Student: The target is a nucleoprotein/polynucleotide-associated enzyme from Oceanospirillales, possibly just one domain of it.

Its sequence is: MSLRDQLLKAGVANKKQHQQARTQKKQQKKQGVDDQAANRKRLDEERRQQVERDKELNRKREAERAEKEKQAQIRQIIETNRIARKDGETAYNFVDNKKIKKWYLDEKQSNELVNGRLAIARLGDDDYALISGKVAETLAARLADEADKYLLVNNKGKQDDVDEDDPYADYQIPDDLMW

The starting minibinder, 94 residues long, is: SEREMREIFRNRMKQLIKRALNILRNFRKESPAEIRQKVQELIQDGAKAIEDAYGEEEAAEDLLEALALLQEGEIRKAVQLALGVYLERLKAAQ

Predicted complex (target, then binder):
Amino acid sequence: MSLRDQLLKAGVANKKQHQQARTQKKQQKKQGVDDQAANRKRLDEERRQQVERDKELNRKREAERAEKEKQAQIRQIIETNRIARKDGETAYNFVDNKKIKKWYLDEKQSNELVNGRLAIARLGDDDYALISGKVAETLAARLADEADKYLLVNNKGKQDDVDEDDPYADYQIPDDLMW
Amino acid sequence: SEREMREIFRNRMKQLIKRALNILRNFRKESPAEIRQKVQELIQDGAKAIEDAYGEEEAAEDLLEALALLQEGEIRKAVQLALGVYLERLKAAQ
């Protein structure tokens, strides 16, 4: 190998080292920019998630306040319109919280509960109010699907929602039943 | 005597069963208010009969769901459930 070839090979090696150093410096700079971009993207996502959580909490608090106000209005309507029960010998049975409750009413109020001219509203545990069917109708309209929480007995306008396939539609009392 | 009370109870169950069946047969022929009146009385009379024979807790266990169904407006289901209770009680009392 000649001296010229050794010098040329050394020059080529030096050029190659310089080019590698520039390439490595460029790669390191690009990687540093990508890491900062990734960190900023992560922090921005965390901030957006925090804002969404805060909005959700505020919506929940506003909904709870509105519900409390509605409940207070319903309770006030029931208490303002409470009808005094007239004691009698007629037992009227009704259900609250899987327990049978019994009121002893005069025959008129008992019949008016059955036909829906009167209703029973719930104010709390063992706290029931006799109200008119008209008041119960007004409450049912405001309460919609929540009416059963406050109206235990409300017979005005109720109909049995019966399937058209009724197994008892053709039922006859068997003639051979001896009692 | 226990025999007399058992006979009285069986007769009350037979009458309640007949009333329940008649309500079911005539269910669509009467107004909802007329049917509701009959079903309320059917359940109240049955509760009284079971209470007189077996006590208040037995009457409540037997008829709570039927009364709940009536209160929800499920009048036909209430009658059907009450009928089942009275049939079982009659069978057990024979």

What is the site like?

Tutor: It combines strands, including the target's Ala91 to Val95 and Lys99 to Lys102, a helical patch around Val114, and a long acidic loop. The structures are computed rather than measured, and so is each effect, which comes from comparing predicted interfaces.

Student: What does Q40I do, in the binder's second helix?

Tutor: The start has no reliable placement on the target, so Gln40 has no assignable partners. The edit is predicted to be harmful. Placement stays uncertain with isoleucine, so contacts cannot explain why.

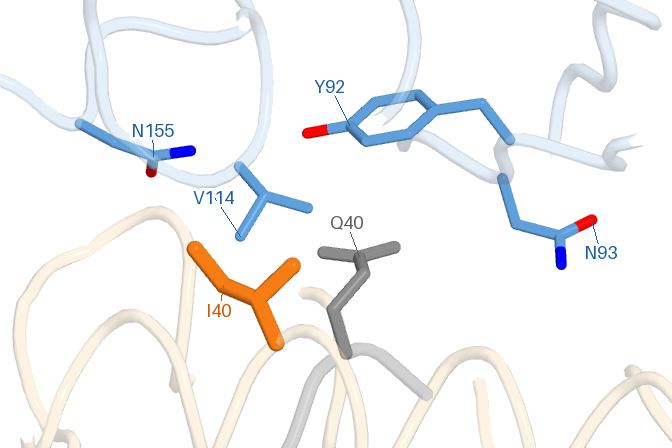
Q40I is shown with target Tyr92, Asn93, Val114 and Asn155, the old side chain in gray, the new in orange and the target's residues in blue. These views use one predicted model apiece and draw its polar contacts as dashes; the text follows the consensus of the predictions, so the two can differ.

Student: And R36Y, in the same helix?

Tutor: The partners of Arg36 are equally unknown. This design scores below the start, which remains the running best. It also lacks a trustworthy position, leaving the cause open.

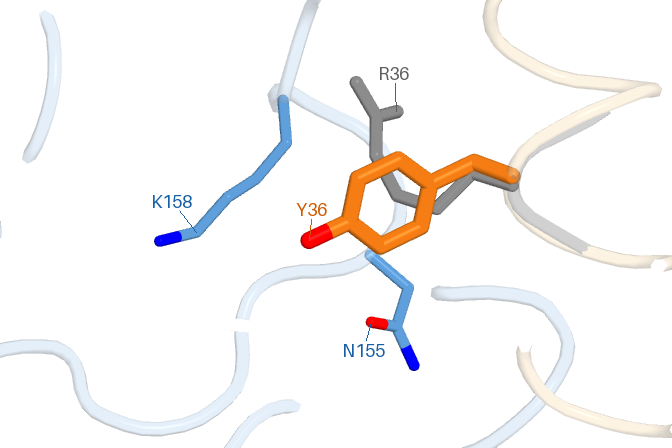
R36Y is shown with target Asn155 and Lys158, the old binder laid onto the new pose.

Student: What about K14V, in the first helix?

Tutor: Lys14 cannot be placed against the target either. The edit is predicted to be harmless, but brings no gain and is not kept. How the binder sits is still unresolved.

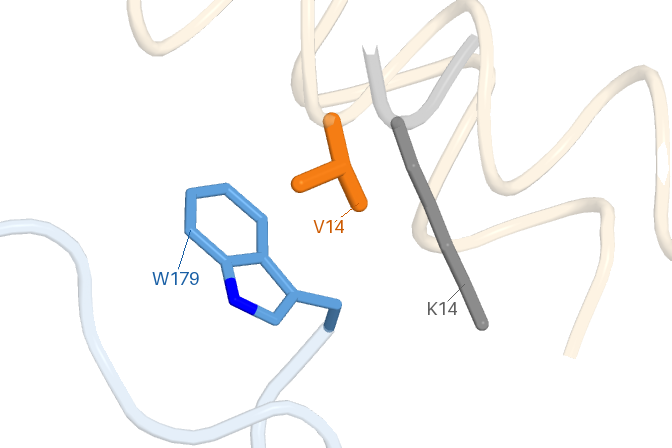
K14V is shown with target Trp179.

Student: How does Q40N fare?

Tutor: Again it replaces Gln40, whose contacts are unknown. This design is predicted to bind far better and becomes the running best. The binder now has a definite position, with Asn40 against the target's Val114. Since isoleucine is harmful here, a short polar side chain may fit where a longer or branched, greasy one does not.

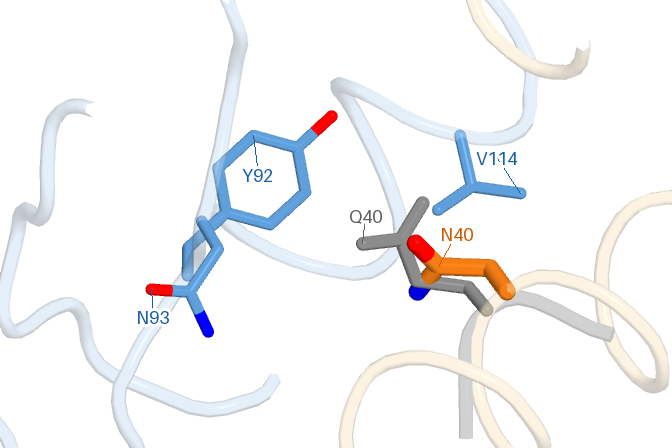
Q40N is shown with target Tyr92, Asn93 and Val114.

Student: With Asn40 in place, what does L24K do?

Tutor: Leu24, in the first helix, rests against the target's Tyr168. Predicted binding is about unchanged, so leucine stays. Lysine only grazes target Asp166 and Pro167. Elsewhere, binder Leu87 gains target Pro174 while binder Leu21 loses target Tyr171, so the shifts may cancel.

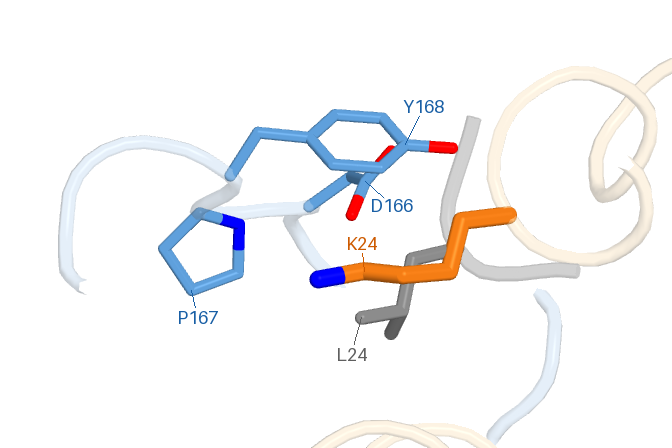
L24K is shown with target Asp166, Pro167 and Tyr168.

Student: And K91V, in the fourth helix?

Tutor: Lys91 has no consistent partner on the target. The edit is predicted to diminish binding. Valine just brushes the target's Trp179, which does not account for the decline.

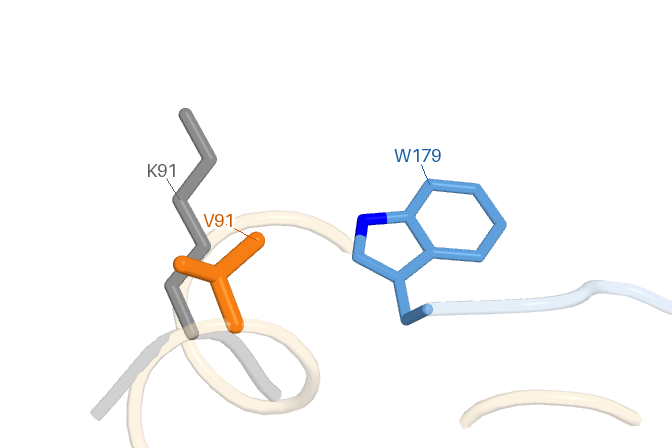
K91V is shown with target Trp179.

Student: What happens with E51T?

Tutor: Glu51, in the second helix, forms a salt bridge with the target's Lys102. The design scores far below the running best. Threonine makes no lasting contact, probably because it is uncharged and too short to reach the lysine.

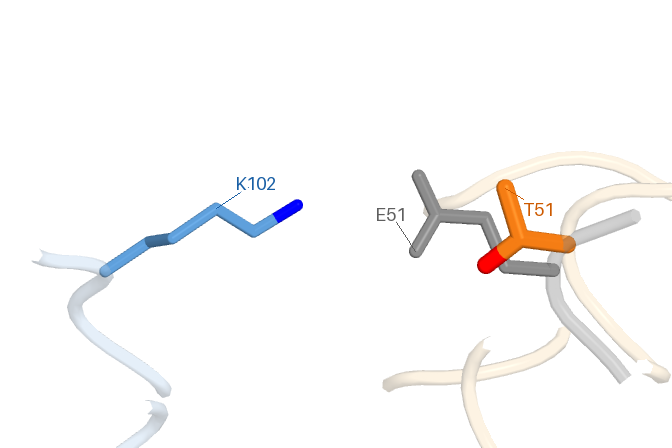
E51T is shown with target Lys102.

Student: How about Q71V, in the third helix?

Tutor: Gln71 lies against the target's Phe94, Val95 and Val153 and hydrogen-bonds to the backbone of Val95 and Leu152, while its own backbone bonds to target Lys158. The edit is predicted to be very harmful. The binder no longer settles reliably on the target. Valine's side chain cannot form hydrogen bonds, so the likely loss is an anchoring amide.

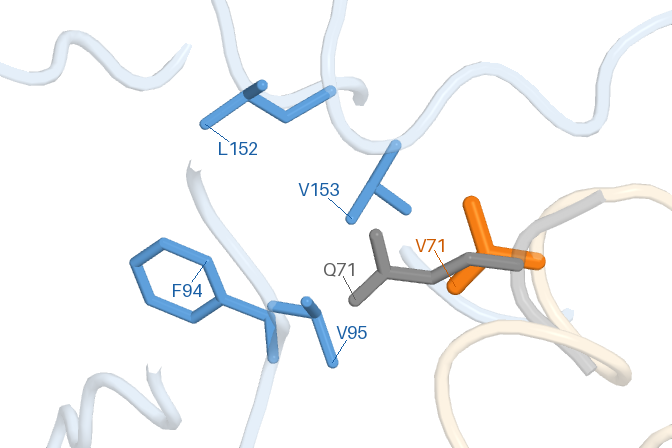
Q71V is shown with target Phe94, Val95, Leu152 and Val153, the variant laid onto the earlier design's pose.

Student: What does E74R do?

Tutor: Glu74, in a binder loop, sits near the target's Asp161, another negative charge. The edit is predicted to boost binding, and it joins Asn40 in the running best. Arginine lies against Asp161. No salt bridge is evident, so the benefit plausibly comes from relieving repulsion and adding some packing.

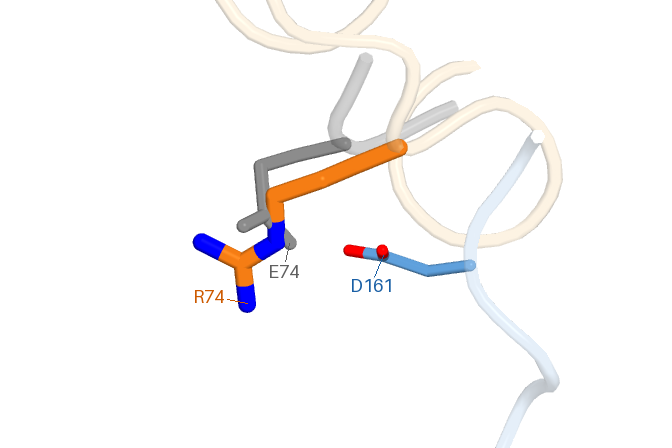
E74R is shown with target Asp161.

Student: And L67A, in the third helix?

Tutor: Leu67 nestles among the target's Asn93, Phe94, Val95 and Ile100. This design is predicted to bind far worse. Its placement becomes uncertain, suggesting that alanine's methyl group cannot cover this largely hydrophobic strand surface.

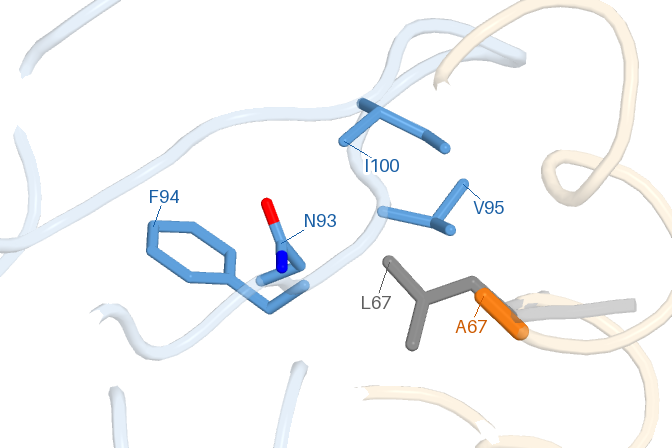
L67A is shown with target Asn93, Phe94, Val95 and Ile100.

Student: What comes of Q80H?

Tutor: Gln80, in the fourth helix, leans on the target's Tyr168. The design scores about level with the running best and is not kept. Histidine meets the same tyrosine, although binder Leu83 loses its contact there. Either side chain seems adequate for this packing.

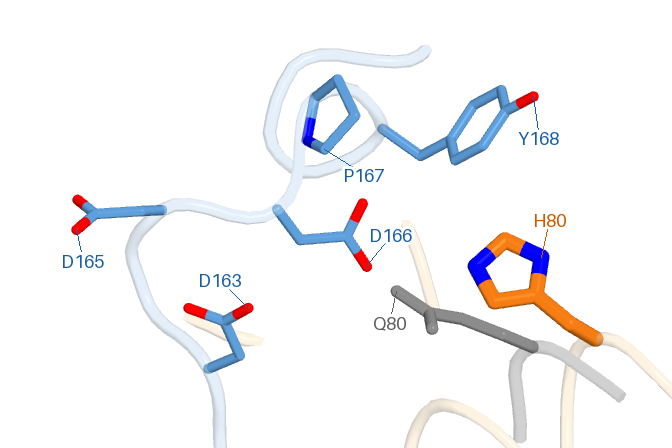
Q80H is shown with target Asp163, Asp165, Asp166, Pro167 and Tyr168.

Student: And R76E, in the same helix?

Tutor: Arg76 lies along the target's Asp163 and forms salt bridges with it and Asp166. The edit is predicted to diminish binding sharply. Glutamate only skims target Asp161, Val162 and Asp163. Binder Arg36 trades its hydrogen bond with target Asn155 for one to the Lys158 backbone, and binder Leu87 gains target Ile173. Those shifts apparently cannot offset putting a negative charge beside an acidic loop.

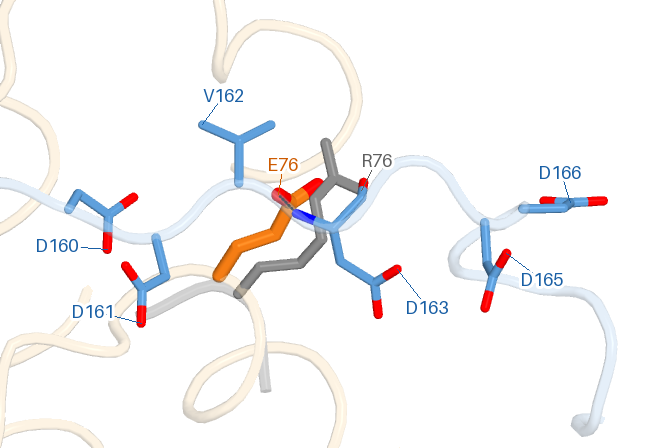
R76E is shown with target Asp160, Asp161, Val162, Asp163, Asp165 and Asp166.

Student: How does L21F fare?

Tutor: In the running best, Leu21 of the first helix has no stable target contact. The edit is predicted to be harmless, without enough benefit to keep. Phenylalanine reaches target Tyr171, Ile173 and Pro174, but binder Arg36 loses its bond to target Asn155, and binder Arg76 its packing against target Asp163. The gains may simply balance the losses.

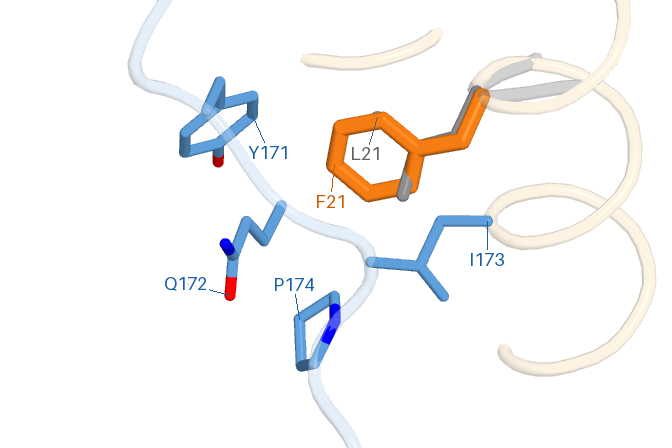
L21F is shown with target Tyr171, Gln172, Ile173 and Pro174.

Student: What about E72Y, in the third helix?

Tutor: Glu72 makes only glancing contact with the target's Lys158. The design scores below the running best. Tyrosine engages that lysine no better. Binder Arg36 and Arg76 lose the same contacts as with L21F, and binder Leu83 leaves target Tyr168, perhaps a cost with nothing gained in return.

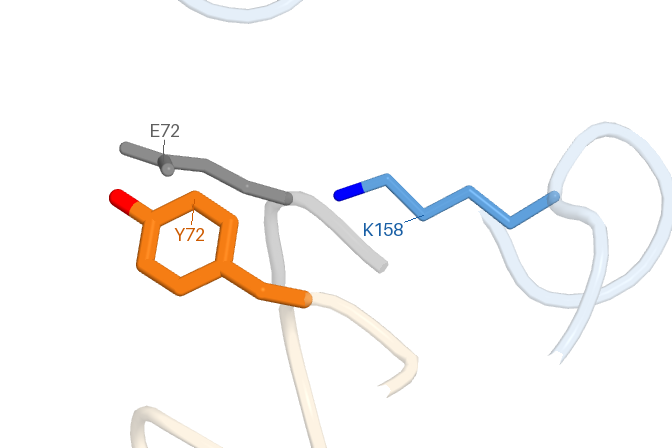
E72Y is shown with target Lys158.

Student: And G73Y, in the loop next door?

Tutor: Gly73 shares a backbone-to-backbone hydrogen bond with the target's Asp161. The edit is predicted to be very harmful. That bond survives, and tyrosine adds packing against target Asn154 and Lys158 and a bond to the Asn154 backbone. However, binder Arg36 switches from target Asn155 to the Lys158 backbone, binder Gln71 loses its bond to Lys158, and binder Arg76 stops packing against target Asp163. The loop may need glycine's small size or backbone freedom more than extra contacts.

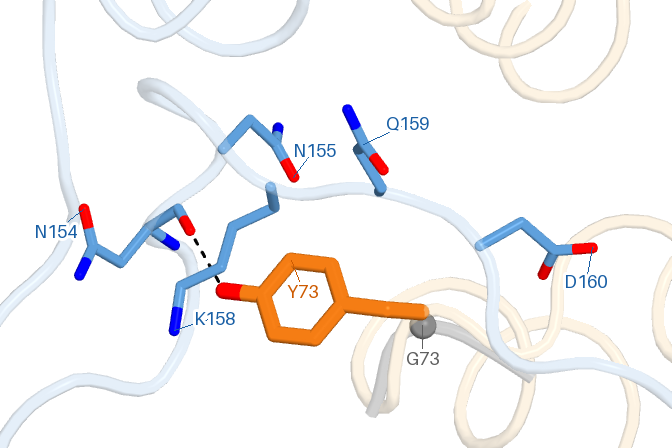
G73Y is shown with target Asn154, Asn155, Lys158, Gln159 and Asp160.

Student: What does A47L do, in the second helix?

Tutor: Ala47 scarcely reaches the target's Asn93. The edit is predicted to be helpful and enters the running best. Leucine presses against target Asn93 and Ile100, probably filling space that alanine leaves empty. That seems to outweigh the lost hydrogen bonds from binder Arg36 to target Asn155 and from the binder's Gln71 backbone to target Lys158.

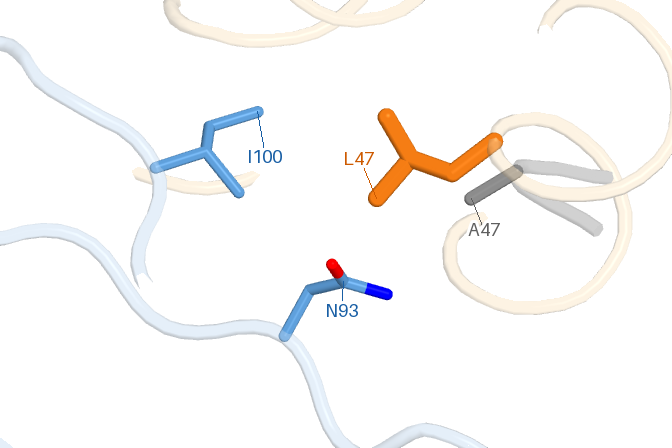
A47L is shown with target Asn93 and Ile100.

Student: Which design is best overall?

Tutor: The one carrying Q40N+A47L+E74R. It is predicted to bind far better than the start, with a confidently modelled interface.

Its sequence is: SEREMREIFRNRMKQLIKRALNILRNFRKESPAEIRQKVNELIQDGLKAIEDAYGEEEAAEDLLEALALLQEGRIRKAVQLALGVYLERLKAAQ

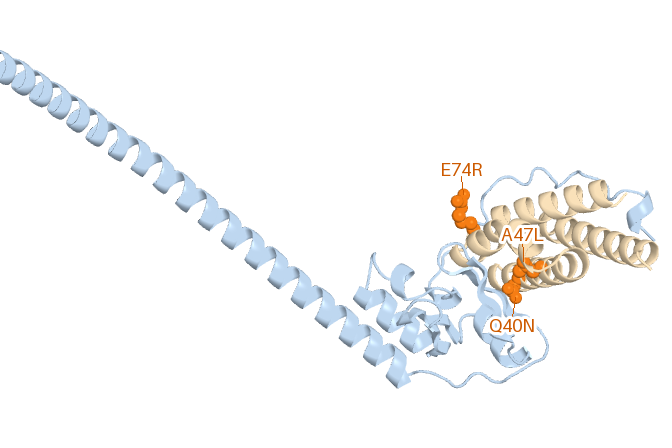
The whole final complex is shown with the target in pale blue, the binder in pale orange and the side chains of Q40N+A47L+E74R as orange spheres.

Student: So what does this target want from a binder?

Tutor: The predictions favor hydrophobic bulk over the target's strands, with binder Leu67 and Leu47 covering the area around target Asn93 and Ile100. They also favor particular polar side chains on the binder: Gln71 to bond with the target's backbone, a compact Asn40 beside target Val114, and an acidic Glu51 facing target Lys102.

Toward the target's acidic loop, they favor arginine at binder positions 74 and 76, though neither shows a steady contact in the final model, and glycine at 73. That model also pairs binder Lys14, Arg36 and Glu56 with target Asp176, Asp160 and Lys102, respectively, but no edit tests those salt bridges in a well-placed design. Binder positions 21, 24 and 80 tolerate the substitutions tried.

The predictions argue against negative charge at binder positions 74 and 76, shrinking Leu67, and removing the amide of Gln71 or the charge of Glu51. They also disfavor isoleucine at 40, valine at 91 and tyrosine at 36, 72 or 73, so added bulk or greasiness needs a surface that suits it.